The surface this nanobody covers on alpha-D-glucose-1-phosphate phosphatase YihX is mostly helical, with small nonpolar residues set among glutamates and adjoining stretches of loop and strand. Every structure and outcome here is computed, not measured.

Target sequence: MKAVVFDIGNVLIRWDPYLAWLDDLGSRSAVTEFLTRVEFFDRNLRADGGETFADLAAELDNAEDQRRLSAYVERYAATVPDKIEGTWQLLYRLKEQGRQVHAITNWSAETWPVGVGTHPELGEVFDVTVVSGQEKLLKPQPEIFHRLCERAGLTPQDCIFVDDTLKNVEGARAVGMDAIHFTTPQAFEAALNERDLL

Starting nanobody: QVQLQESGGGLVQAGGSLRLSCAASGRTISDFFVAWFRQTPGKEREFVAAIYPDGGRTLYADSVKGRLTISRGNAKNTVSLQMNVLKPDDTAVYYCAALDLGDPSNRLYWGQGTQVTVSS

Numbering runs sequentially along each chain, not by an antibody scheme. Each design is made from the parent, the best one so far.

What do F33R in CDR1 and L59I in CDR2 do?

Result: The pair is predicted to destabilize the complex severely. In the parent, Phe33 rests on the target's Pro113 and Leu59 on its Val114. A charged arginine probably suits this nonpolar patch poorly, but no reliable pose emerges, and either swap could be responsible.

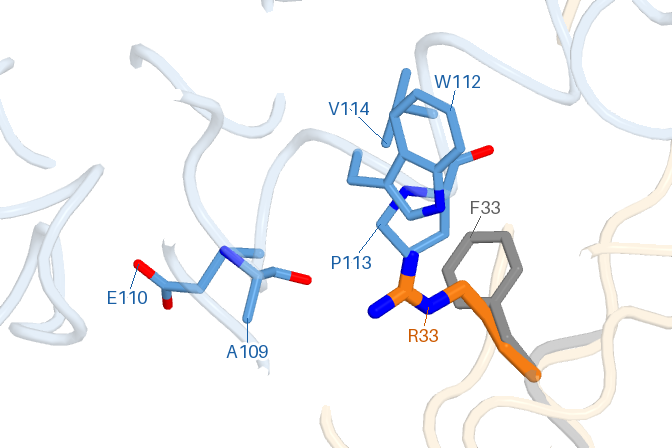
F33R laid onto the parent's pose, with the old side chain gray, the new one orange and target residues, including Pro113 and Val114, blue. Only one of the repeated predictions is pictured each time, with dashes for its possible hydrogen bonds; the text goes by what most predictions agree on, which may be fewer bonds.

How does F33V fare alongside L108F in CDR3?

Result: This design is predicted to bind far worse. Val33 still meets the target's Pro113. Leu108 had nestled among target Val116, Pro120 and Gly123, with a backbone hydrogen bond to Gly123. Phe108 shifts toward target Pro113 and Gly117 and loses that bond, while the binder's Leu99 and Leu101 also lose contacts. The ring may be displacing the loop.

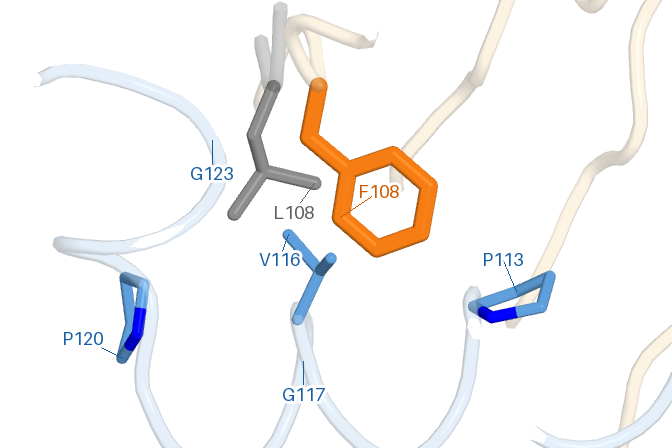
L108F beside target Val116, Pro120 and Gly123.

What about F33D with L59K?

Result: Predicted binding is much worse, and the nanobody cannot be placed with confidence. Both swaps put charges where hydrophobic side chains covered target Pro113 and Val114, and burying those charges is probably costly.

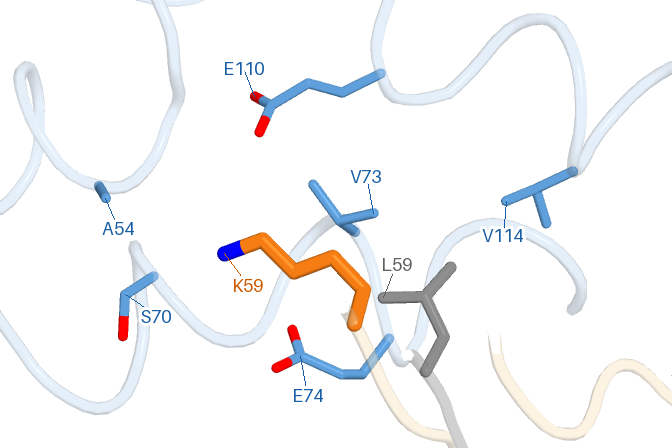
L59K near target Glu74 and Val114.

What happens with F32Y in CDR1 and R107K in CDR3?

Result: The swaps are predicted to stabilize the complex greatly, and both are kept. Binder position 32 has no lasting target contact either way. Arg107 only grazed the target's Gly123, whereas Lys107 hydrogen-bonds to the backbone of its Phe126, making lysine the likelier contributor. The binder's Arg45, Tyr52 and Leu101 also gain contacts with target Pro120, Pro113 and Gln134, respectively.

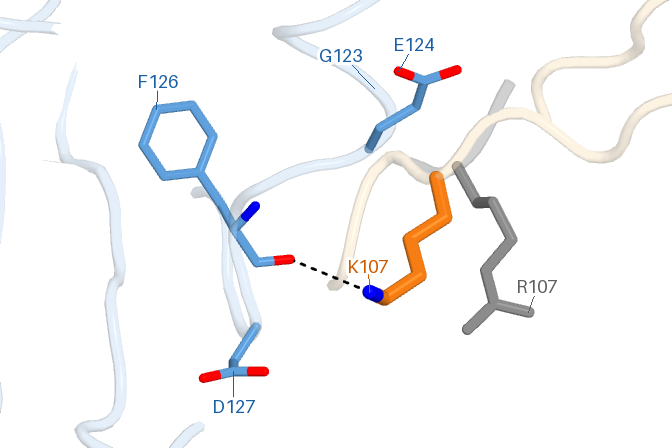
R107K with target Gly123, Phe126 and Asp127.

How do G56S and R57I, neighbors in CDR2, affect things?

Result: The design is predicted to bind better and becomes the parent. Position 56 makes no consistent contact before or after. Arg57 lay against target Val73 and formed a salt bridge with Glu110, while Ile57 merely brushes target Val73 and Glu74. The newly gained contacts of binder Tyr52 and Leu101 vanish too, so the contacts do not explain the improvement.

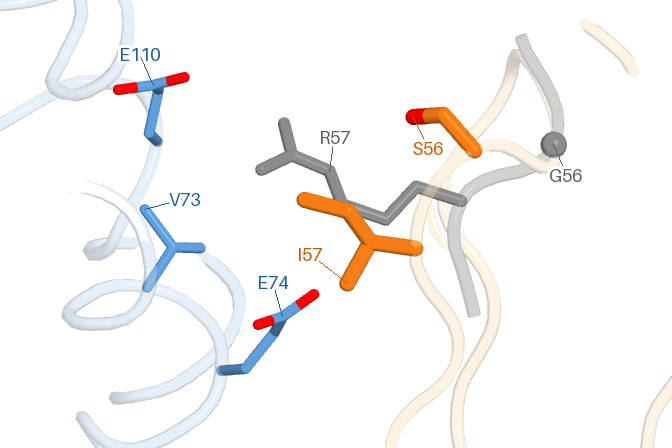
R57I and G56S near target Val73, Glu74 and Glu110.

What follows from I57K and K107Y?

Result: A large destabilization is predicted. Lys57, like isoleucine, touches the target only lightly. Tyr107 gives up the hydrogen bond to target Phe126 for a glancing contact with Gly123, plausibly the greater loss.

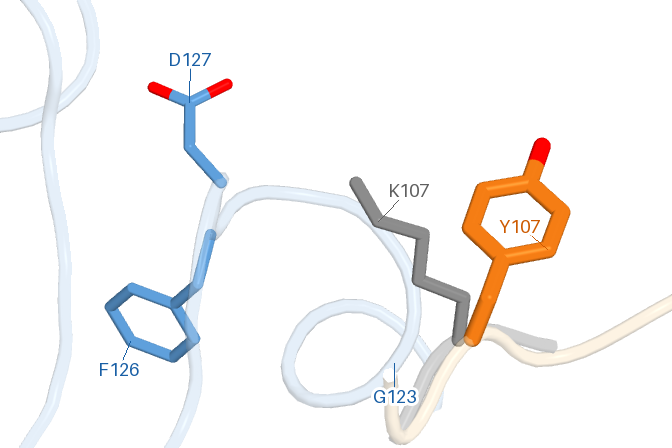
K107Y beside target Gly123 and Phe126.

How does CDR3 respond to L99V and L108S?

Result: The nanobody is predicted to bind far worse, with no dependable pose. In the parent, Leu99 and Leu108 both lean on target Val116 and together span Pro113, Pro120 and Gly123. Shorter side chains, one of them polar, probably leave that surface poorly covered.

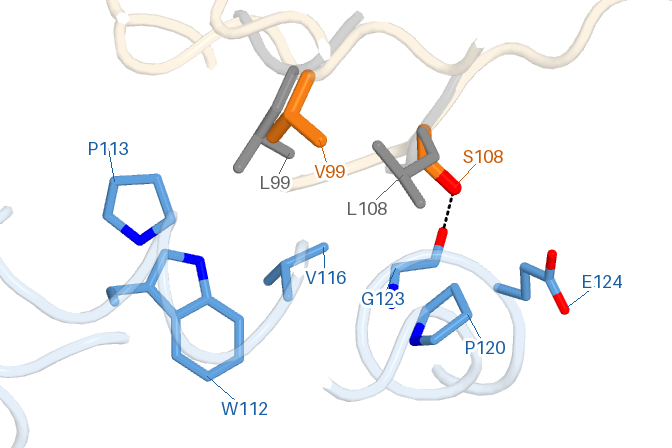
L99V and L108S with target Pro113, Val116 and Pro120.

And L101I with L108V, in the same loop?

Result: These are predicted to destabilize the complex sharply. Ile101 only skims target Pro113, where leucine sat firmly. Val108 keeps the backbone bond to target Gly123 but no longer reaches Val116 or Pro120. New polar contacts elsewhere, including a salt bridge from binder Asp62 to target Arg75, apparently cannot compensate.

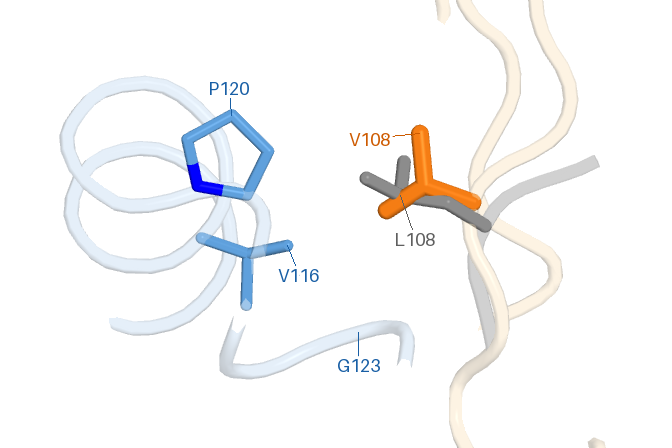
L108V near target Val116, Pro120 and Gly123.

What does pairing K107L with L108F do?

Result: Much worse binding is predicted. Leu107 has no amine to offer the backbone of target Phe126. Phe108 this time retains target Val116, Pro120 and the Gly123 bond, so the missing lysine may matter, though the ring's effect cannot be separated.

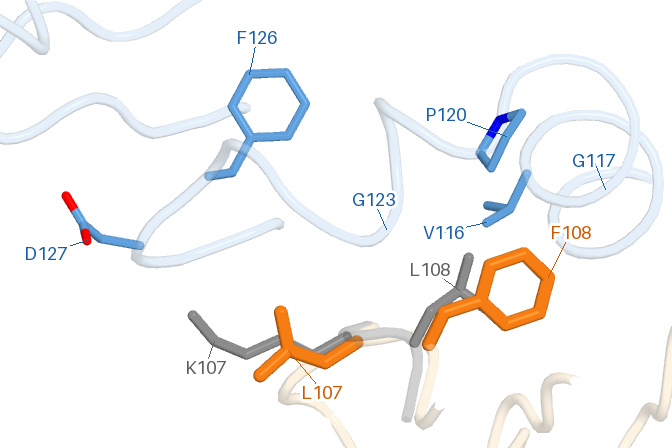
K107L and L108F with target Val116, Pro120 and Phe126.

How about F33Y with Y52D in CDR2?

Result: The design is predicted to bind worse. Tyr33 sits on target Pro113 as phenylalanine did. Asp52 loses tyrosine's hydrogen bond to the backbone of target Glu110 and finds no replacement, perhaps because it is short and negatively charged near a glutamate.

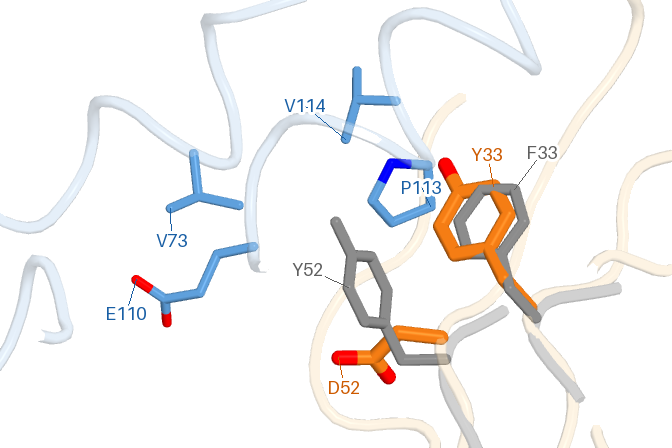
F33Y and Y52D beside target Glu110 and Pro113.

What comes of I29L in CDR1 and Y52F?

Result: This pair is predicted to stabilize the complex and is carried forward. Neither residue at position 29 steadily engages the target. Phe52 trades the hydrogen bond for packing against target Pro113 and Val114, suggesting that nonpolar coverage is worth more here than the hydroxyl.

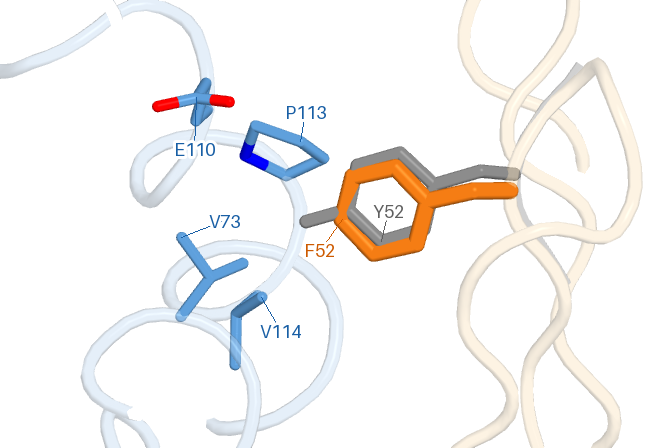
Y52F with target Glu110, Pro113 and Val114.

What if F33Y comes with L108I?

Result: Predicted binding is far worse. Tyr33 again stays on target Pro113. Ile108 holds the backbone bond to target Gly123 but leaves Val116 and Pro120 for Glu124, and binder Arg45 also loses Pro120. As with valine, branching close to the backbone seems a poor fit.

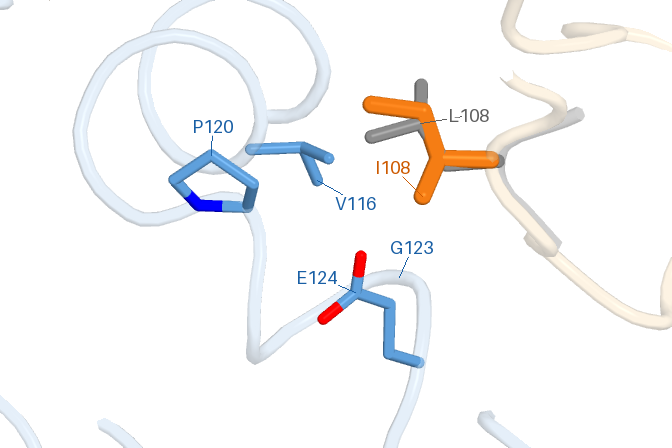
L108I near target Val116, Pro120, Gly123 and Glu124.

How do N106I and L108Y in CDR3 fare?

Result: They are predicted to destabilize the complex heavily, leaving its pose uncertain. Asn106 had hydrogen-bonded to the target's Trp112, Gln134 and Thr129 backbone. Isoleucine's side chain cannot do that, and tyrosine may be too bulky for Leu108's place.

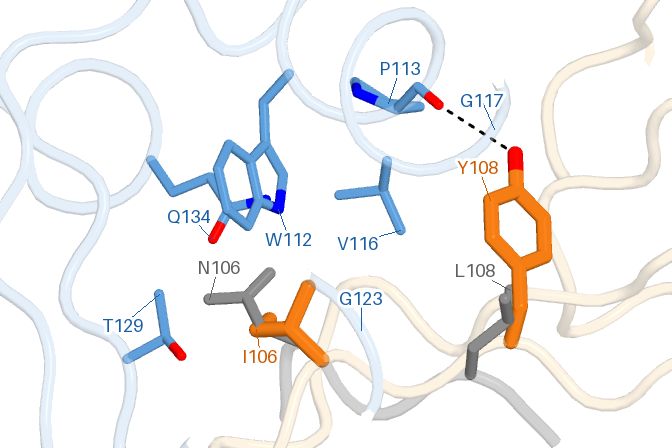
N106I and L108Y with target Trp112, Val116, Thr129 and Gln134.

What about F52E together with N106I?

Result: This design is also predicted to bind much worse and yields no trustworthy pose. It removes Asn106's amide and puts a charge where Phe52 covered target Pro113 and Val114. Either could account for the drop.

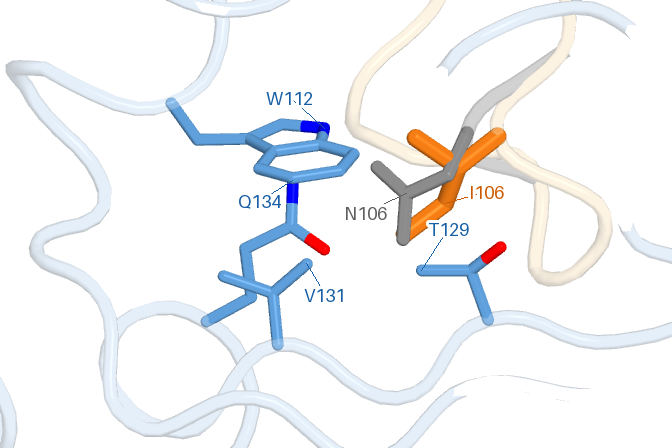
N106I among target Trp112, Thr129 and Gln134.

What is the effect of D31N in CDR1 and I57R?

Result: Predicted binding is essentially unchanged, and the parent stays. Position 31 has no stable target contact in either form. Arg57 exchanges isoleucine's contact with target Val73 for the salt bridge to Glu110, which again brings no evident advantage.

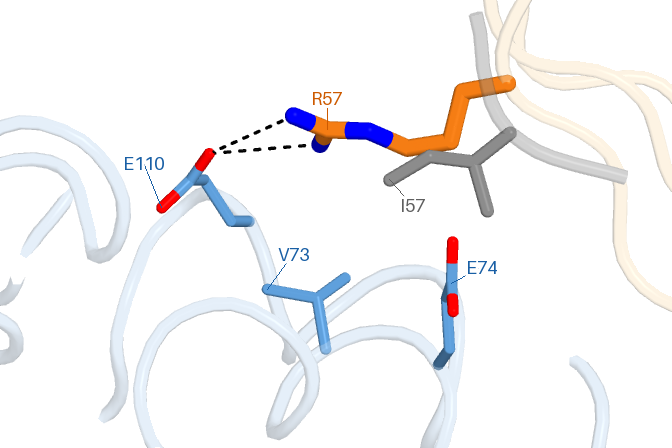
I57R near target Val73 and Glu110.

What do F33M and the CDR3 swap P104F do?

Result: The nanobody is predicted to bind worse. Met33 still lies against target Pro113, and Phe104 against target Gln134, as proline did. The contacts offer no explanation, though proline may help shape the loop.

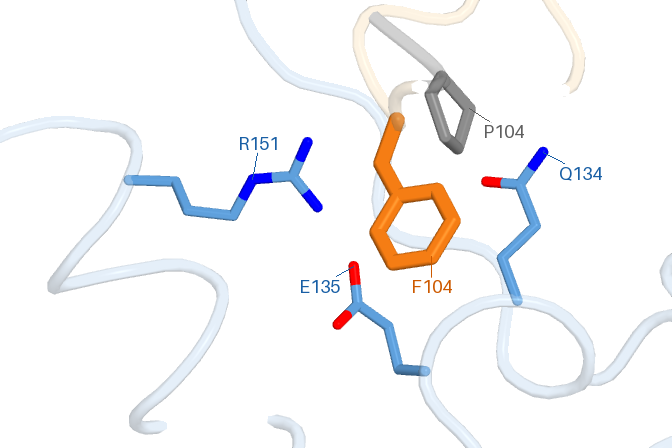
P104F beside target Gln134, Glu135 and Arg151.

The best design overall carries I29L, F32Y, Y52F, G56S, R57I and R107K. It is predicted to bind far better than the start, with a confidently modelled interface.

Final sequence: QVQLQESGGGLVQAGGSLRLSCAASGRTLSDYFVAWFRQTPGKEREFVAAIFPDGSITLYADSVKGRLTISRGNAKNTVSLQMNVLKPDDTAVYYCAALDLGDPSNKLYWGQGTQVTVSS

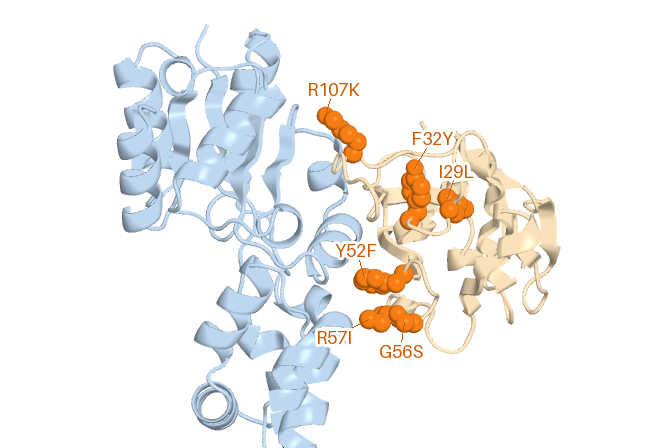
The whole final complex, with the target pale blue, the binder pale orange and side chains that differ from the start as orange spheres.

The predictions favor a hydrophobic cover for the target's helical patch. The binder's Phe33, Phe52, Leu59, Leu99 and Leu101 gather over target Pro113, Val114 and Val116, while framework Phe37, Phe47 and Trp110 cover target Gly117 and Pro120. Leucine looks best at binder position 108: every design replacing it fares far worse, although each carries a second swap.

Beside that patch, the predictions favor hydrogen-bonding side chains: binder Asn106 for target Trp112, Thr129 and Gln134, and Lys107 for the backbone of target Phe126 and Asp127. Binder position 57 seems to accept isoleucine or arginine. With the caution that all swaps came in pairs, the things to avoid in the binder are charges at 33, 52 and 59, losing the polar groups at 106 and 107, and smaller, beta-branched or aromatic residues at 108.